The surface this binder covers is on Replication factor A protein 3 from Spathaspora, and it has two characters. One part is a helix lined with nonpolar side chains, which runs into a greasy loop near the end of the chain. The other is a patch of strands bearing arginines, an aspartate and a tyrosine.

Target sequence: MTKLILEPGRLNIEFPNASVSKVYRVRIIGQVITYIPDESSLILGSVPTISSEATQEETLKINIFNQLANLSGNVLRKGAIVSVEGFYDGNDVSVVDIYEINGMNLSHENMKMLQSLNHLESLNK
Starting binder, a 67-residue miniprotein: SLEEKLKKFLEKVVTAFRAIHGRPDLDYEYEWEYDDDGNRVAYVRIYDVNDKGEPEYEFYLKKKDLQ

Backbone model:
Amino acid sequence: MTKLILEPGRLNIEFPNASVSKVYRVRIIGQVITYIPDESSLILGSVPTISSEATQEETLKINIFNQLANLSGNVLRKGAIVSVEGFYDGNDVSVVDIYEINGMNLSHENMKMLQSLNHLESLNK
Amino acid sequence: SLEEKLKKFLEKVVTAFRAIHGRPDLDYEYEWEYDDDGNRVAYVRIYDVNDKGEPEYEFYLKKKDLQ
């Protein structure tokens, strides 16, 4: 089951048992803080309109080397809202897909409703 | 009714999933089941209508989850 992640910098807290032998499929909704060209990586933070509890220092670095050829420059800009599909192994997110989404369609109420579905996983194991 | 609450909730869920995933072809199904205590639960699946082999999300909902 794919886990919806609204706080990119808190994966290690939400999935403390993640490892190469227990990989979680994730969909991360985040805001681009910066792009690091030398590392082919984005730094993602929480979208303020979706999560009011995250700090600016809680971020996630993702390597997008394999996606760069198909991304527009708009996705790499500071402030872009992105959806990232990948696998979290406790150290890194292996990115499968990334694209910009329209953050105006993501109300705080609807996103909190969807995040609550991650807490129902115990019913689905 | 409980079923009306469930359907309204699932319409909101699938609408949000369509927006997040950018996939207008996501839809929902549900079945009523009973837990070990005899309480009604909904087994819910969110799936791509073009790929019916395996759902994107599966979960159970209890009455309290619809409040």

In the target, the helix offers M113, L114 and L117, with the polar N105 and N110 nearby. The loop beyond it offers L120, E121, S122 and L123. The strands contribute R25, R27, I29, D97 and Y99. The binder has one long helix, then a loop, then three strands.

Every structure and every verdict below was computed; no experiment stands behind any of them. All edits are to the binder. Each was made on the template, the best design so far, and was kept only if the new design was predicted to be better. The starting design had no reliably placed pose, so its contacts are unknown.

### Trial 1: A16V

A16 sits in the binder's helix. With no dependable pose, its contacts could not be read. If A16V went ahead, the template was predicted to be matched as a binder of the target, so the template stayed as it was. V16 had no readable contacts either. Alanine and valine are both small and nonpolar, which may be why little changed.

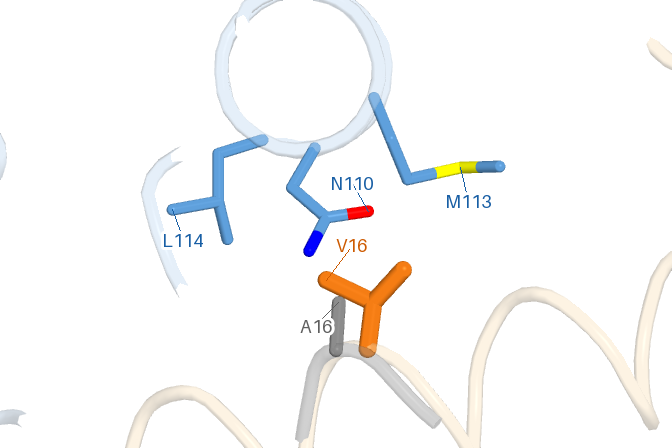
Close-up of A16V with the target's N110, M113 and L114; the old side chain is gray, the new one orange and the target's residues blue. Only one of the repeated predictions is pictured each time, with dashes for its possible hydrogen bonds; the text counts only contacts that most of the models share.

### Trial 2: V13K, K62F

V13 is in the binder's helix and K62 in the loop after its third strand. Neither had contacts that could be trusted. When V13K and K62F were applied together, contact with the target was expected to weaken, and both were dropped. The pose remained unclear, so the contacts explain nothing here. One possibility is that a charged lysine suits position 13 poorly, but the pair was not separated.

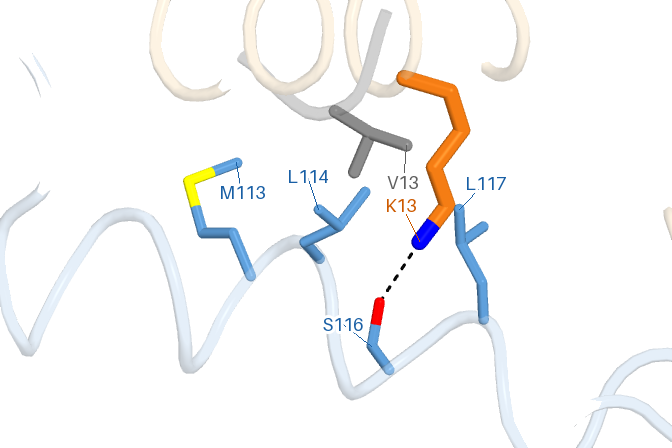
Close-up of V13K with the target's M113, L114, S116 and L117.

### Trial 3: Y60I

Y60 lies in the binder's third strand, again with no contacts to read beforehand. Y60I was expected to strengthen the complex with the target, and I60 joined the template. In the new model I60 only grazed the target's L120. That is too little to account for the gain, though a nonpolar side chain at least fits a greasy loop.

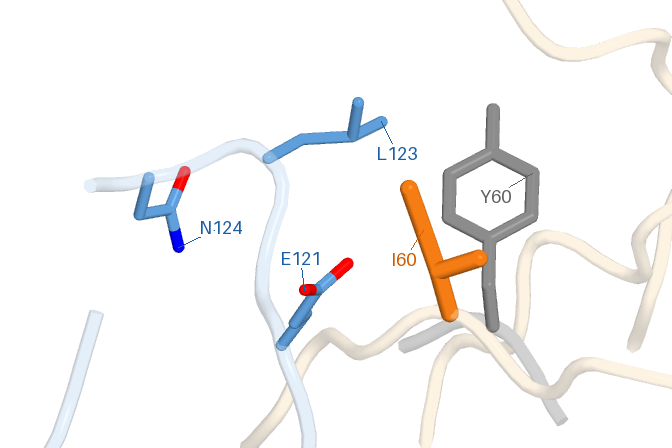
Close-up of Y60I with the target's E121, L123 and N124.

### Trial 4: V13A, H21D

The template now had a readable pose. V13 rested against the target's M113 and L117. H21, in the loop after the helix, packed against R27 and hydrogen-bonded to it, while its backbone hydrogen-bonded to Y99. In simulations of the complex, the variant with V13A and H21D was predicted to bind more favorably than the template, and both edits were kept. A13 held the same two neighbors, and D21 formed a salt bridge with R27. An acid facing an arginine is a plausible source of the gain, but V13A was not tested apart from it.

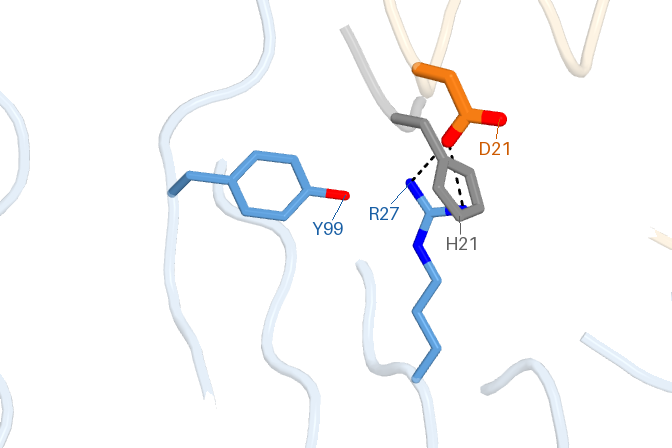
Close-up of H21D with the target's R27 and Y99.

### Trial 5: F59W

F59, in the binder's third strand, packed against the target's L117, L120 and L123. Modelled in the complex, the F59W variant was seemingly a weaker binder, and F59 stayed. W59 gained a side-chain hydrogen bond to the backbone of L117 and kept L117 and L120, but it lost L123. Elsewhere, the binder's A16 came away from L114. The larger ring may have fitted less well among these leucines.

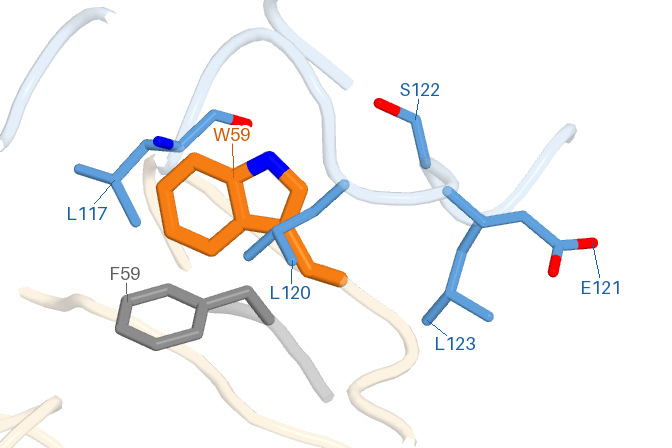
Close-up of F59W with the target's L117, L120, E121, S122 and L123.

### Trial 6: D37N, F59W

D37, in a binder loop, had no lasting contact with the target; F59 packed as before. With both edits in, the template was still predicted to be the better binder, so neither was kept. N37 also stayed clear of the target, and W59 repeated its contacts from Trial 5. Since F59W alone had already been predicted to weaken binding, it probably explains this result too.

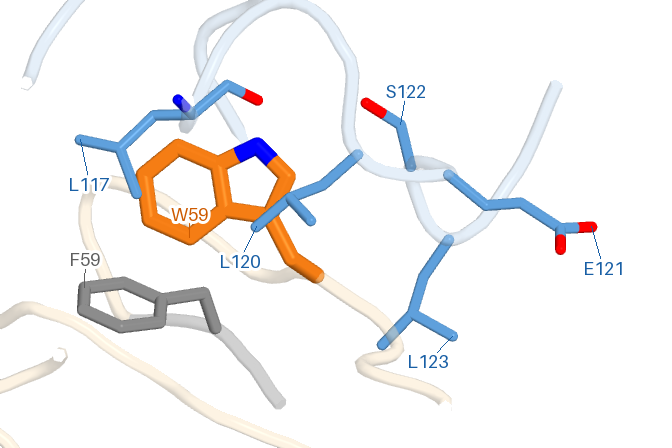
Close-up of F59W, here combined with D37N, with the target's L117, L120, E121, S122 and L123.

### Trial 7: D21A, E58S

D21 held its salt bridge with the target's R27. E58, in the third strand, paired backbone to backbone with N124. When D21A and E58S were applied, contact with the target was expected to weaken, and the template was unchanged. A21 kept only a backbone hydrogen bond to Y99, and S58 packed on L123 without the pairing to N124. Losing the acid beside R27 is a likely cause, although E58S may have contributed.

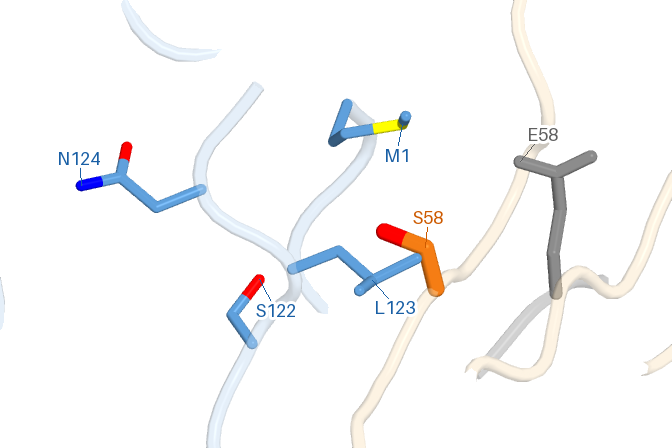
Close-up of E58S with the target's M1, S122, L123 and N124.

### Trial 8: I60Y, L61R

Both residues are in the third strand. I60 packed on the target's S122 and hydrogen-bonded to it through its backbone, while L61 packed on L120. Together, I60Y and L61R were expected to weaken the complex severely, so I60 and L61 remained. No dependable pose came back, leaving no new contacts to compare. A charged arginine in place of a leucine that met L120 is one plausible fault.

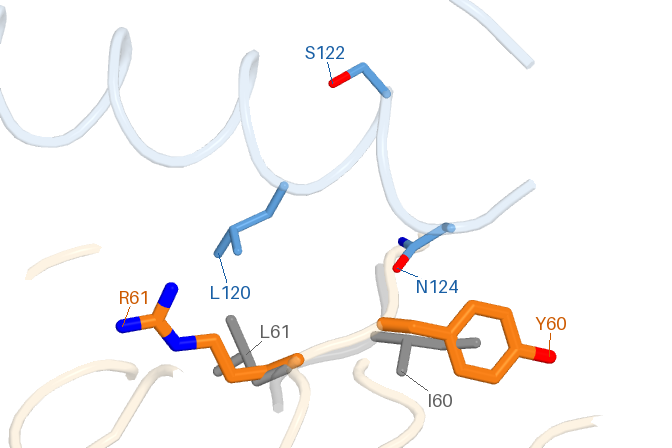
Close-up of I60Y and L61R with the target's L120, S122 and N124.

### Trial 9: F9Y, F59E, L61K

F9, in the binder's helix, packed on the target's M113 and L117. F59 covered L117, L120 and L123, and L61 covered L120. In simulations of the complex, the variant with all three edits was predicted to bind far less favorably than the template, and none was kept. The pose was no longer well defined. Two charged side chains replacing nonpolar ones against leucines probably hurt, though the separate effects are unknown.

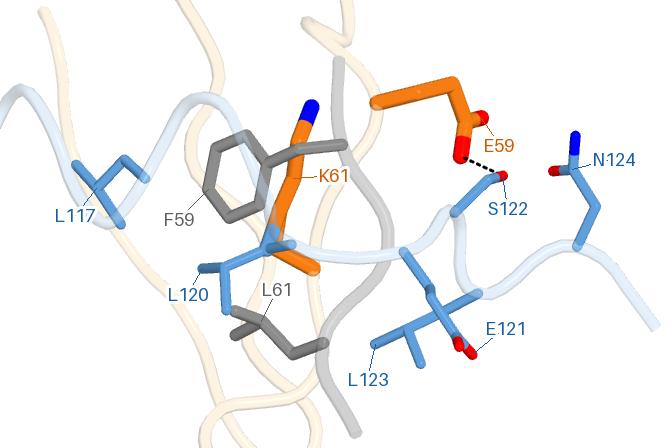
Close-up of F59E and L61K with the target's L117, L120, E121, S122, L123 and N124.

### Trial 10: A16L, I20F, L61M

A16 packed on the target's N110, M113 and L114. I20, at the end of the binder's helix, packed on R27 and L114 and hydrogen-bonded to R27 through its backbone. L61 packed on L120. Modelled in the complex, the triple variant was seemingly a much weaker binder, and the template stood. L16 and M61 kept their neighbors, but F20 left R27 for I29, I101 and N105, and the whole pose shifted. Added bulk on the helix may have forced that shift.

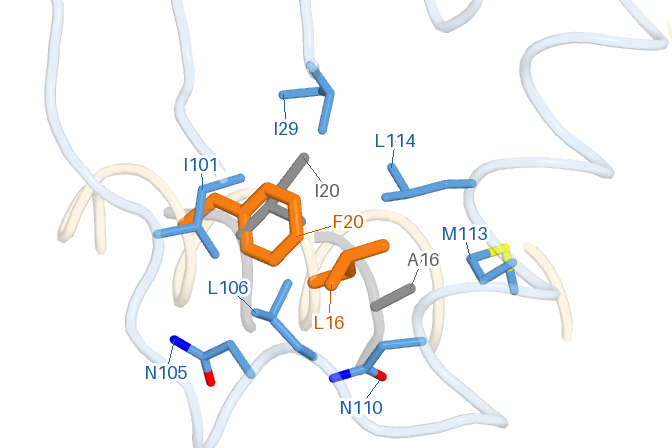
Close-up of A16L and I20F with the target's I29, I101, N105, L106, N110, M113 and L114.

### Trial 11: A16Q, F59L

A16 still sat against the target's N110, M113 and L114, and F59 against L117, L120 and L123. If A16Q and F59L went ahead, the template was predicted to be by far the better binder, so both were dropped. No settled pose remained to show new contacts. The edits replaced a small nonpolar residue with a longer polar one and removed an aromatic ring; either could be to blame.

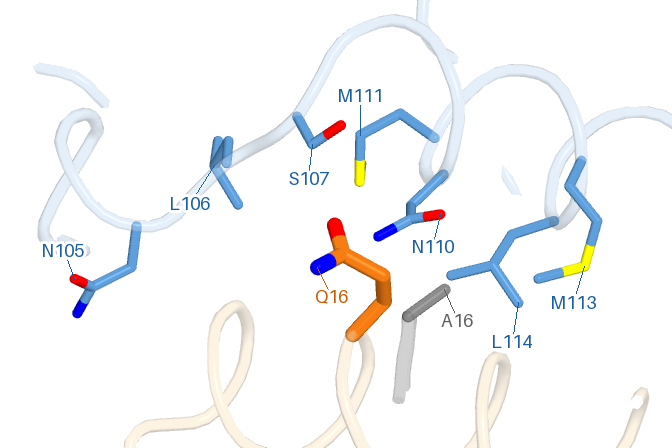
Close-up of A16Q with the target's N105, L106, S107, N110, M111, M113 and L114.

### Trial 12: A19V, F59W, K62R

A19, in the binder's helix, packed on the target's N105. F59 covered L117, L120 and L123, and K62 had no steady partner. When the three edits were applied, contact with the target was expected to strengthen, and all of them entered the template. V19 kept N105 and added a backbone hydrogen bond to it. W59 again hydrogen-bonded to the backbone of L117, and R62 formed a salt bridge with E121. F59W alone had been predicted to weaken this same template, so A19V, K62R or the combination probably made the difference.

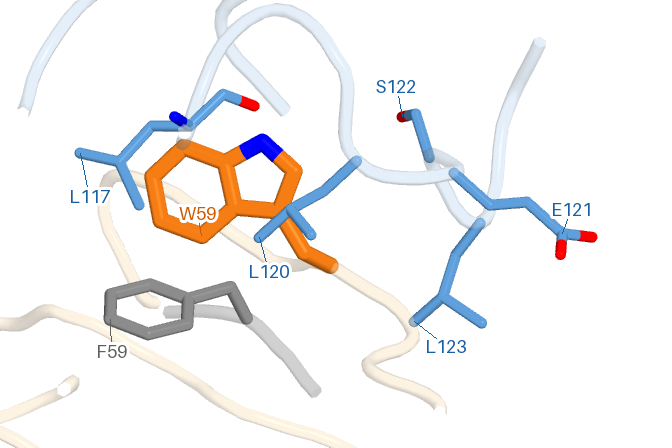
Close-up of F59W, here combined with A19V and K62R, with the target's L117, L120, E121, S122 and L123.

### Trial 13: D65E

D65, in the binder's final loop, packed on the target's L120. D65E was expected to weaken the complex greatly, and D65 was retained. Yet E65 still packed on L120, and the binder's E58 even gained a backbone pairing with L123. Charge was unchanged and only length differed, so the contacts do not explain so large a predicted loss.

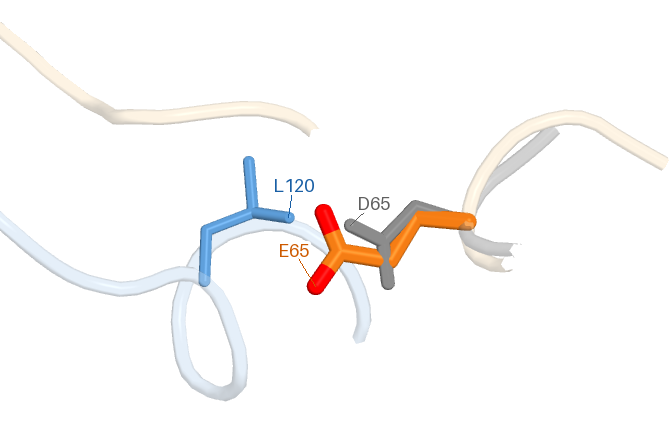
Close-up of D65E with the target's L120.

### Trial 14: F17L, G22P, R45V

F17, in the helix, packed on the target's L114 and L117. G22, in the following loop, and R45, in the second strand, had no steady contact. In simulations of the complex, this triple variant was predicted to bind more favorably than the template, and all three edits were carried forward. L17 kept L117 but not L114, which A16 now reached instead. P22 packed on Y99, while V45 remained without a partner. The new nonpolar contact at Y99 may have helped, but the edits were never separated.

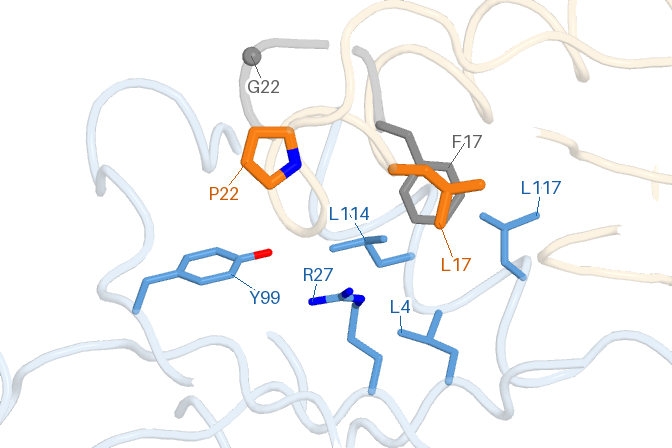
Close-up of F17L and G22P with the target's L4, R27, Y99, L114 and L117.

### Trial 15: D21K

D21 packed on the target's R27 and held a salt bridge with it. Modelled in the complex, the D21K variant was seemingly a weaker binder, and D21 stayed. K21 made only glancing contact with R27 and Y99, and the binder's E56 lost its salt bridge with R25. Two positive charges repel, which is the likely reason.

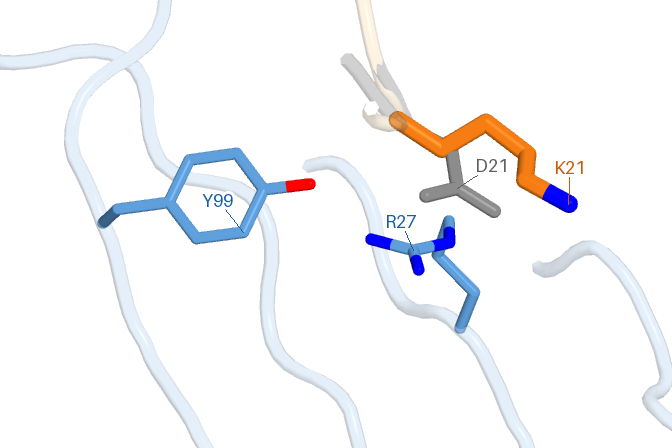
Close-up of D21K with the target's R27 and Y99.

### Trial 16: Y43E, L61V

Y43, in the binder's second strand, packed on the target's L123, and L61 packed on L120. With Y43E and L61V in, the template was predicted to be outperformed, so both edits were kept. E43 still touched L123, V61 still touched L120, and E58 gained a backbone pairing with L123. That pairing may have helped, but these modest changes do not show which edit mattered.

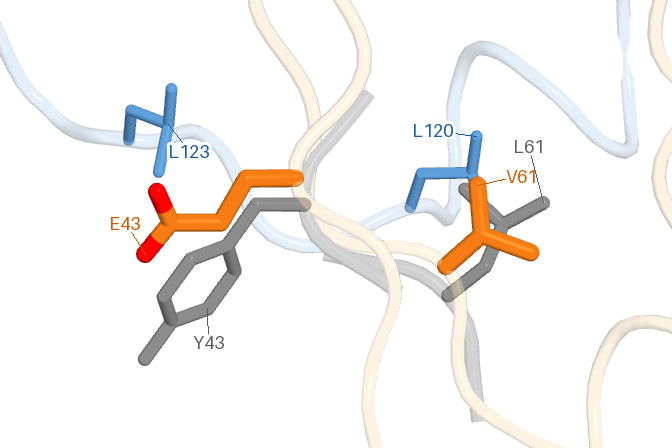
Close-up of Y43E and L61V with the target's L120 and L123.

### Trial 17: I20E, D21Q, W59I

I20 packed on the target's R27, I29, I101 and L114, with backbone hydrogen bonds to S83 and Y99. D21 held R27 and also hydrogen-bonded to Y99, and W59 packed on L117 and L120. When all three edits were applied, contact with the target was expected to weaken drastically, and the template was left alone. The pose could no longer be placed reliably. A charged glutamate among nonpolar neighbors is a probable contributor, alongside the loss of D21's charge and W59's ring.

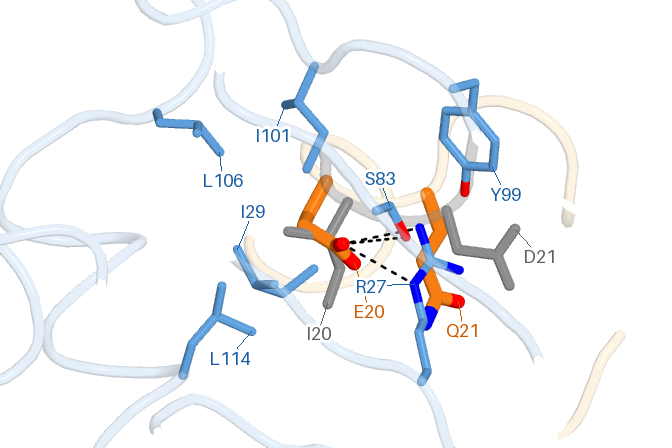
Close-up of I20E and D21Q with the target's R27, I29, S83, Y99, I101, L106 and L114.

### Trial 18: A13Y, E43P

A13 packed on the target's M113 and L117, and E43 on L123. Together, A13Y and E43P were expected to weaken the complex greatly, and neither was kept. No trustworthy pose survived. A bulky tyrosine may not fit where alanine sat close to the target's helix, but E43P could equally have disturbed the strand.

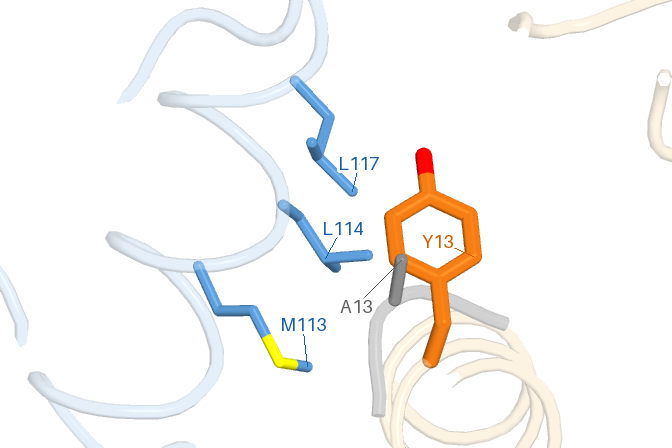
Close-up of A13Y with the target's M113, L114 and L117.

### The best design and what this target wants

The best design overall was the one from Trial 16, predicted to be far better than the starting binder and modelled with a confident interface.

Final binder: SLEEKLKKFLEKAVTALRVIDPRPDLDYEYEWEYDDDGNRVAEVVIYDVNDKGEPEYEWIVRKKDLQ

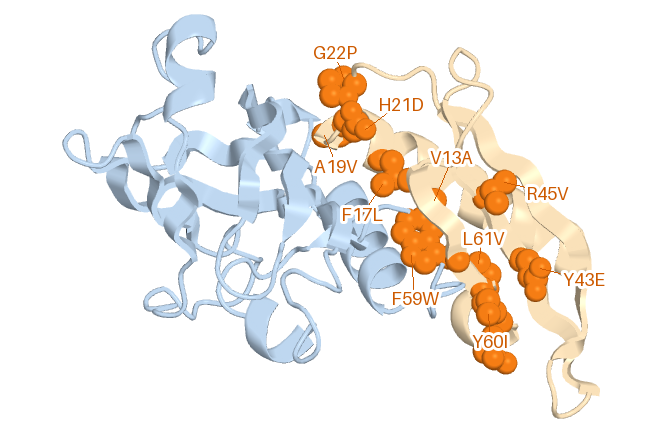
The whole final complex, with the target in pale blue, the binder in pale orange and the side chains that differ from the start as orange spheres.

Against the target's M113, L114 and L117, the predictions favor a nonpolar helix face built from F9, A13, A16, L17 and I20. Positions 13 and 16 appear to want small nonpolar residues: valine was predicted to match alanine at 16, while larger or polar replacements at either site appeared only in combinations predicted to be worse. I20 should probably stay as it is, since phenylalanine and glutamate both fared worse in the predictions, though each was tested in company.

Position 21 carries the clearest lesson. The predictions favor an acid beside the target's R27, and lysine, tested alone, was predicted to be worse. Nearby, R23 pairs with D97 and E56 with R25, though neither was varied.

Along the third strand, position 59 favors an aromatic residue facing L117 and L120. Phenylalanine was predicted to be better than tryptophan when only that residue changed, yet tryptophan sits in the best design. Positions 60 and 61 favor isoleucine and a modest nonpolar residue such as valine; charge at 61 appeared only in combinations predicted to be far worse. R62 can pair with E121, and D65 is best left alone, for reasons the contacts do not reveal.

In short, the predictions favor compact nonpolar side chains against the target's helix, an aromatic ring by its leucines and an acid at R27. They advise against charge at positions 13, 20, 59 and 61, extra bulk at 13, 16 and 20, and a positive charge facing the target's R27.